Interviewer: How does a binder cover exposed aromatic side chains while also satisfying the charges and backbone groups around them? That is the problem at this site on a DSBA-like thioredoxin domain-containing protein from Pseudomonadota.

The target sequence is: MSTATLHYLYDPFCGWCYGAAPMISAAMSVPGVHVQPQGIGMLSGDKRRTMSPEWRDFVRPHETRITFYSKQTFGDAYVNGLQERDDVVLDSSLPIAAMLAAEALSGRGVEMLKRLQVAYYQEGRAIADIAVIIDVAEVLGYDPQTFEGQLLALLDDGIEQHLESSHAVMRRMGAQGVPAFALEIDGQWEVLAFGHYLSRPELFRKDLEARVNRAA

The starting minibinder, 63 residues long, is: GRFFGFFEFDDDDDDEDSLELRFRAYFREQFVFEGEEMSEEERDFFLEMFETMLKFYRREKKK

The two are predicted to dock like this:
Amino acid sequence: MSTATLHYLYDPFCGWCYGAAPMISAAMSVPGVHVQPQGIGMLSGDKRRTMSPEWRDFVRPHETRITFYSKQTFGDAYVNGLQERDDVVLDSSLPIAAMLAAEALSGRGVEMLKRLQVAYYQEGRAIADIAVIIDVAEVLGYDPQTFEGQLLALLDDGIEQHLESSHAVMRRMGAQGVPAFALEIDGQWEVLAFGHYLSRPELFRKDLEARVNRAA
Amino acid sequence: GRFFGFFEFDDDDDDEDSLELRFRAYFREQFVFEGEEMSEEERDFFLEMFETMLKFYRREKKK
């Protein structure tokens, strides 16, 4: 029996990935499809940044377009709160490791990924802050001590391997940016252009269903 | 490579014409069917996105 895997290259600090959240929800509803998130670490390691006027100038025009195409909203606490603070750390490794921790504990990495997007883009919370991550995990029903232990372990040993695997997936797909999607069935990969589906998550669901049904 | 928003900046891009060519190809792949002329809305979208990418590219290049 073949298992269809939807490889999802993303970054927690990519607004277009937040725009793709309805596509992820649609994919999760397709029987036989497993969504495999691959965090690329856009702002990890020596690429880590702090919120700044330059970053705001760069992302805000995109955020307007993201809302237009995806109907995803950016909350007031983000736009007029968090985004205006020049001391906010933008480190992709923290929220990616949180996604990995949720996956390791209960197979809920995609749920954690999506909840962190809401925490950042809607609720204006600093998702590279461990205390914030633990609060988010508690909302999802995790024991905070257990989740923190797993998170710290992955930050110490695991995140680098994951980032390496994401870059390997990126090379295999020929991806030039995120979000990026490829459906793998029986070792065969098909890239699915996210822009085609950003305004049409129901079409994404139907196209995934058709591909899975054809292979069955 | 380095990401500037949703598009990876290639460390080997030597000039803005090369960046524009790569970004135009990427934009057409995601938002325009092959062989089709861009609509006015798509053209405005492309120009806005390219301008923001170019501004950020120039700032990062100076570092």

Designer: It needs both nonpolar packing and polar partners. Every structure and binding verdict here comes from computation, with no experiment behind it. Each trial makes substitutions in the best binder so far, the incumbent, and is compared with it.

Interviewer: What does E41K do?

Designer: Predicted binding is greatly reduced. Binder E41, in helix 2, only grazes target F68, and with lysine the model finds no reliable complex. So faint a contact doesn't explain the loss.

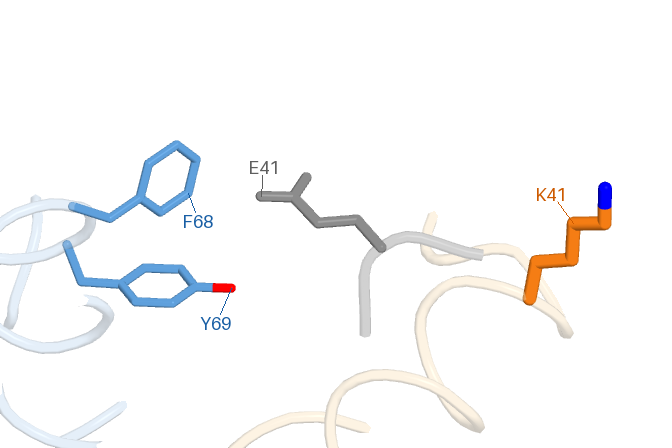
E41K is overlaid on the earlier pose, with the old side chain gray, the new one orange, and target F68 and Y69 blue. Only one of the repeated predictions is pictured each time, with dashes for its possible hydrogen bonds; the discussion ignores those that don't recur across predictions.

Interviewer: And F4Y?

Designer: It is predicted to be very damaging. Binder F4, in strand 1, rests against target F58. Tyrosine adds only a hydroxyl, yet the binder's placement becomes uncertain.

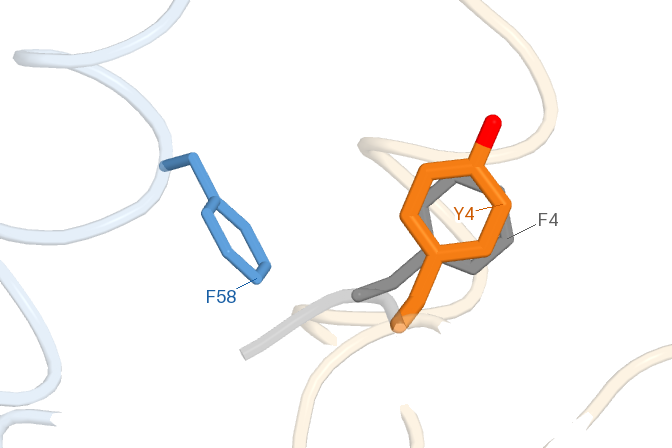
F4Y is shown beside target F58.

Interviewer: What about E8R+E42Q+T52V?

Designer: The predicted effect is strongly negative. Binder E8 meets target M170 and Q176, binder E42 has no steady partner, and binder T52 hydrogen-bonds to target H62. Valine cannot make that bond, but without a dependable pose the blame stays unassigned.

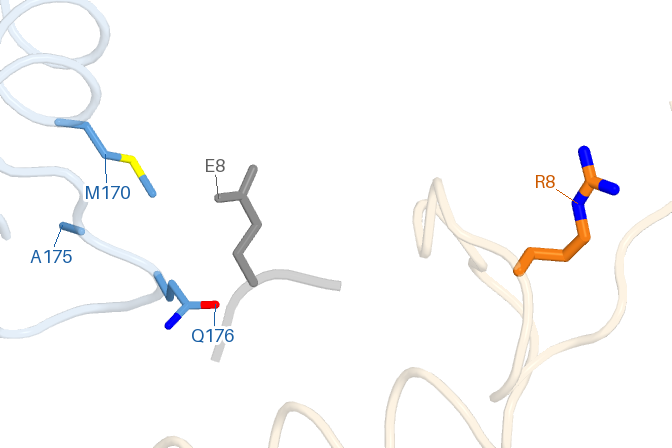
E8R is overlaid on the earlier pose near target M170, A175 and Q176.

Interviewer: How does F4V+Q30F+F45D fare?

Designer: It is far less likely to bind, by the model, and has no convincing pose. Binder Q30, in helix 1, originally hydrogen-bonds to the target backbone at F194 and G195, while binder F45 covers target W16, R65 and Y69. Losing that amide, that ring or the ring of binder F4 could each matter.

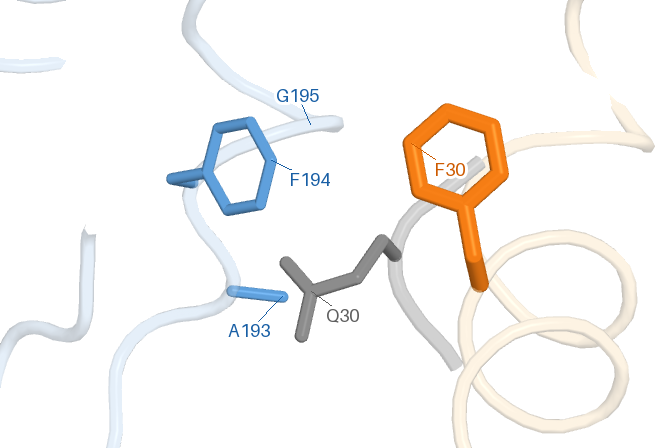
Q30F is overlaid on the earlier pose beside target A193, F194 and G195.

Interviewer: What comes of E8L+K62A?

Designer: Predicted binding is improved, making this the incumbent. In strand 2, binder L8 keeps the backbone hydrogen bond to target Q176 and extends its packing from M170 to Q176 and G177. Leucine plausibly suits a methionine neighbour better than a carboxylate does. Binder position 62 has no steady contact either way, though its contribution isn't separated.

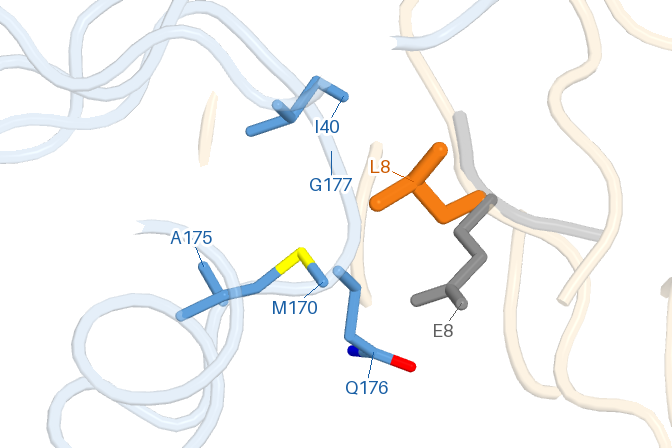
E8L is shown with target M170, Q176 and G177.

Interviewer: And F33P+F56M+E60D?

Designer: The set is predicted to be advantageous and is carried forward. In helix 2, binder M56 keeps target W55 and F58 while trading R49 for E54, and the shorter binder D60 retains the salt bridge to target R49. Binder P33, in a loop, gives up faint contacts, and binder K63 no longer sits near the like charge of target R49. Less repulsion may help, but no single substitution can take the credit.

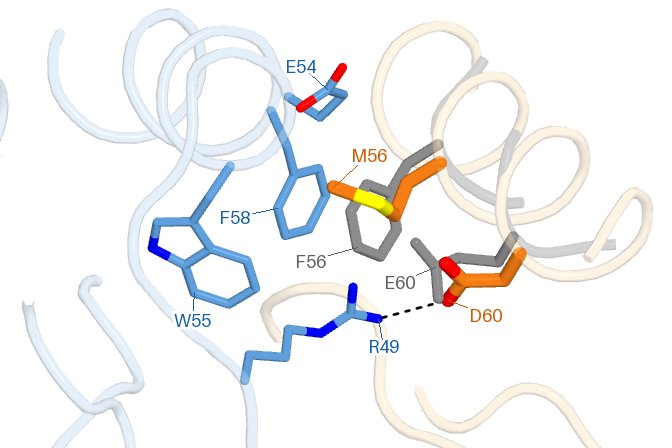
F56M+E60D is shown with target R49, E54, W55 and F58.

Interviewer: What happens with Q30R+E41V?

Designer: Predicted binding is sharply reduced, and the binder cannot be placed reliably. In the incumbent, binder Q30 has a hydrogen bond to the backbone of target F194, and binder E41 lies against target F68. Arginine may fit the amide's place poorly, though valine could also contribute.

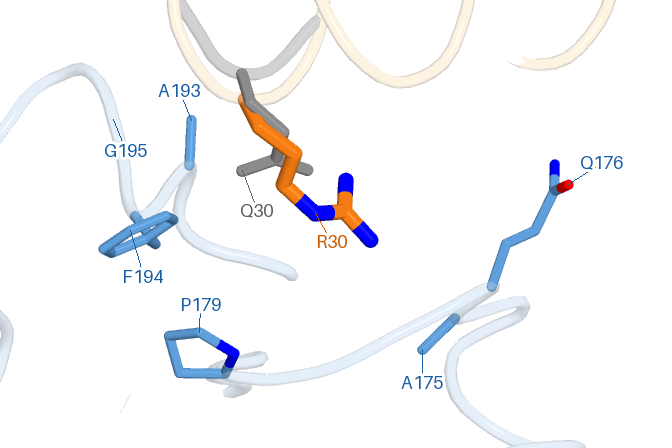
Q30R is shown near target A193, F194 and G195.

Interviewer: How about E41K+F45L+M49Y?

Designer: The model makes it much less likely to bind. Along binder helix 2, K41 loses target F68, L45 keeps the same partners, and Y49 exchanges target P61 and R65 for W16 while retaining H62. A rigid ring may fit worse than flexible methionine, but the trial doesn't isolate it.

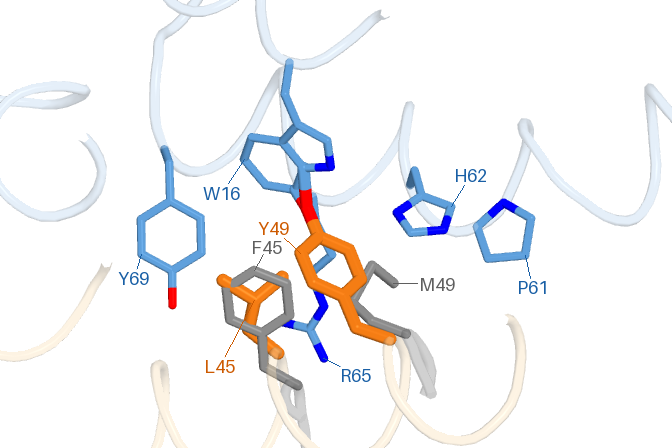
F45L+M49Y is shown with target W16, P61, H62, R65 and Y69.

Interviewer: And G5M+Q30L?

Designer: The predicted effect is large and negative. Binder M5, in a loop, gains packing against target F58, V59 and H62. Binder L30 still touches target A193 and F194 but lacks the side-chain hydrogen bond. The extra packing apparently cannot repay the loss of that bond or of glycine's backbone freedom.

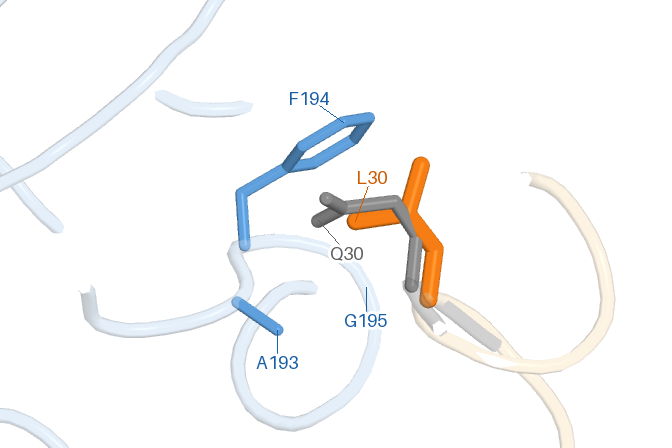
Q30L is shown beside target A193, F194 and G195.

Interviewer: What does G5P+Y26W+M56F give?

Designer: It is predicted to be severely damaging. Binder P5 meets target M42, W55 and F58, binder W26 leaves target Q176 and G177 for F194, and binder F56 regains target R49. Meanwhile binder E48 and M49 lose target P61. Proline's rigidity or tryptophan's bulk may shift the fit.

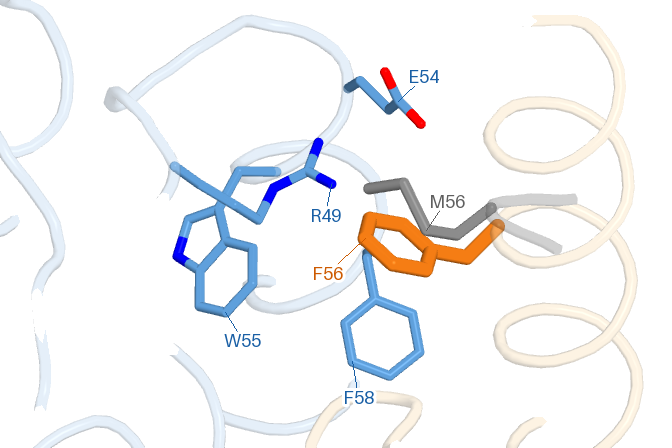
M56F is shown with target R49, E54, W55 and F58.

Interviewer: What about F6I+F7E?

Designer: Predicted binding is heavily reduced. In the binder loop, I6 keeps target W16 but loses H62 and the backbone hydrogen bond to V178. Binder E7 gives up packing against target Q176. Isoleucine branches close to the backbone, which might disturb the pairing.

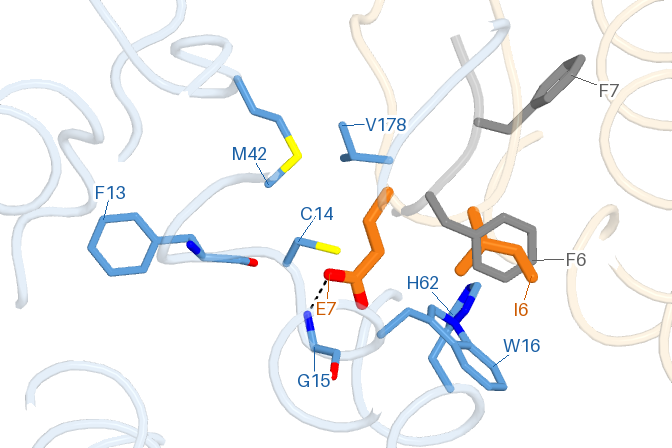
F6I+F7E is shown near target W16, H62 and V178.

Interviewer: And F6M?

Designer: It is predicted to be tolerated, and the incumbent stays. Methionine also loses target H62, but preserves both the W16 contact and the V178 bond. That suggests the backbone pairing matters more than the ring.

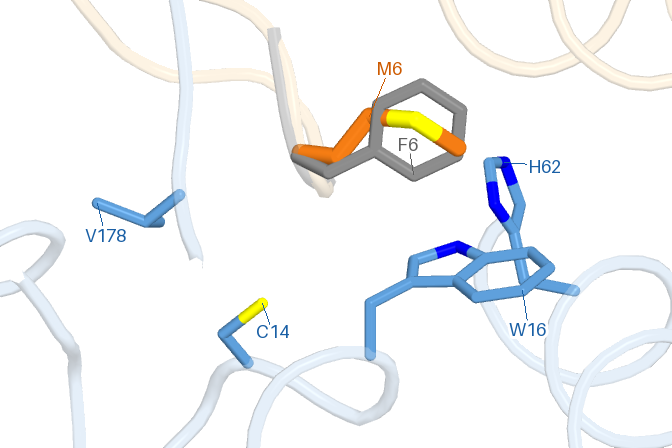
F6M is shown with target C14, W16, H62 and V178.

Interviewer: How does F4Y+F45Q do?

Designer: Predicted binding is essentially unchanged, so the pair isn't kept. Binder Y4 skims target R49 and F58, as phenylalanine does. Binder Q45 loses target W16 but hydrogen-bonds to Y69, while binder M49 picks up target W16, perhaps compensating.

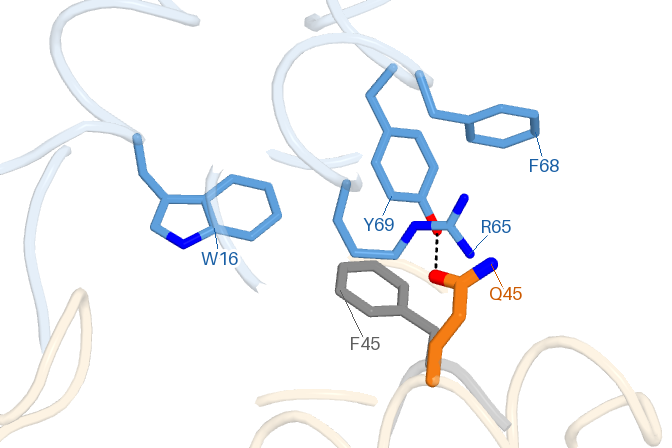
F45Q is shown with target W16, R65, F68 and Y69.

Interviewer: What comes of L8H+T52Y?

Designer: It is less likely to bind, by the model. Binder H8 keeps the backbone bond to target Q176, but binder Y52 loses the hydrogen bond to target H62, and binder D60 loses its salt bridge to target R49. Those polar losses may outweigh the contacts gained elsewhere.

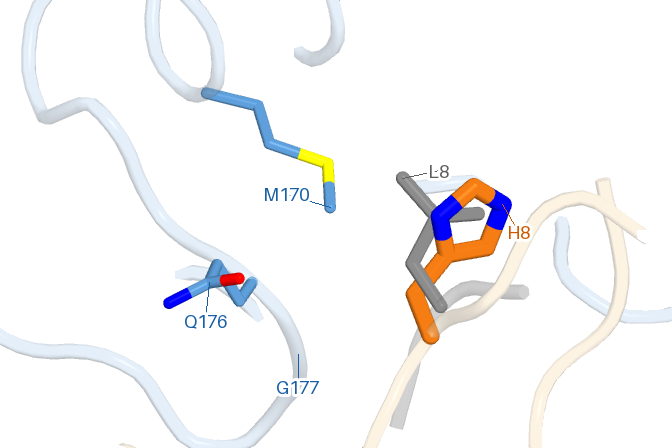
L8H is shown with target M170, Q176 and G177.

Interviewer: And F4Y alone, on this incumbent?

Designer: The predicted effect is positive, and it becomes the new incumbent. Binder Y4 now settles against target F58, where phenylalanine has only a glancing contact. The same substitution is predicted to be very damaging in the starting binder, so its value seems to depend on the intervening changes. The result also suggests that F45Q cancels a gain in the F4Y+F45Q trial.

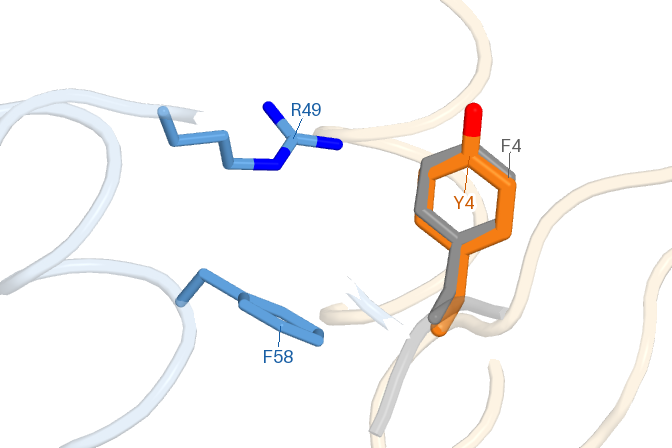
F4Y is shown with target R49 and F58.

Interviewer: What does L21E do?

Designer: It leaves predicted binding about the same and isn't adopted. Neither side chain at this position in binder helix 1 has a steady target partner.

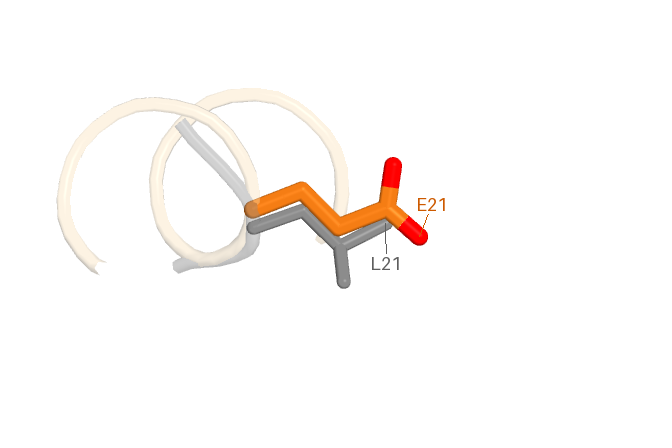
L21E is shown with no target residue close enough to draw.

Interviewer: What about E41R+D60R?

Designer: Predicted binding is reduced. Binder R41 merely brushes target F68, while binder R60 forfeits the salt bridge to target R49, a plausible cause. Binder R22 also loses its hydrogen bond to target Q176.

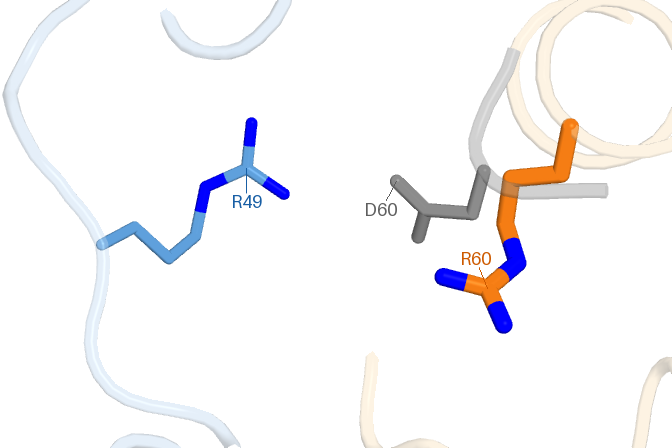
D60R is shown beside target R49.

Interviewer: And L47R?

Designer: It is predicted to be tolerated, but isn't kept. This position in binder helix 2 has no lasting target contact before or after, and binder Y26 loses target G177 at no evident cost.

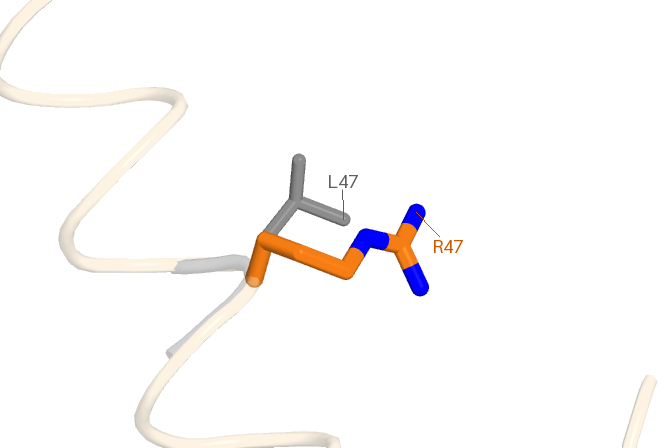
L47R is shown with no target residue near enough to draw.

Interviewer: Which design is best overall?

Designer: The one carrying F4Y+E8L+F33P+F56M+E60D+K62A. It has a confidently modelled interface and is far more likely to bind than the start, by the model.

Its sequence is: GRFYGFFLFDDDDDDEDSLELRFRAYFREQFVPEGEEMSEEERDFFLEMFETMLKMYRRDKAK

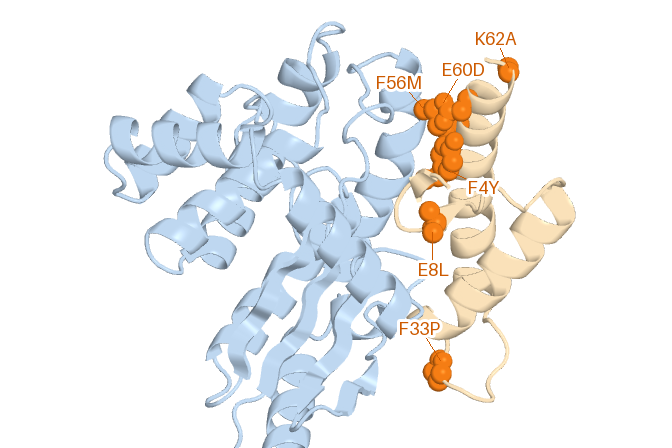
The whole complex shows the target pale blue, the binder pale orange, and side chains that differ from the start as orange spheres.

Interviewer: What does this target want from a binder?

Designer: The predictions favor backbone pairing from binder positions 6 and 8 to target V178 and Q176, with phenylalanine or methionine at 6 and leucine at 8. Nonpolar packing surrounds it: binder F3 against target I40, M42 and M170, binder F31 and F45 around target W16, and binder Y4, M53 and M56 around target F58.

They also favor polar partners: binder Q30 for the backbone of target F194, binder T52 for target H62, and acids at binder 48 and 60 for target R65 and R49. They argue against lysine at binder 41 and, on evidence from combined substitutions only, against replacing binder G5, Q30 or T52, placing isoleucine at 6, or reversing the charge at 60.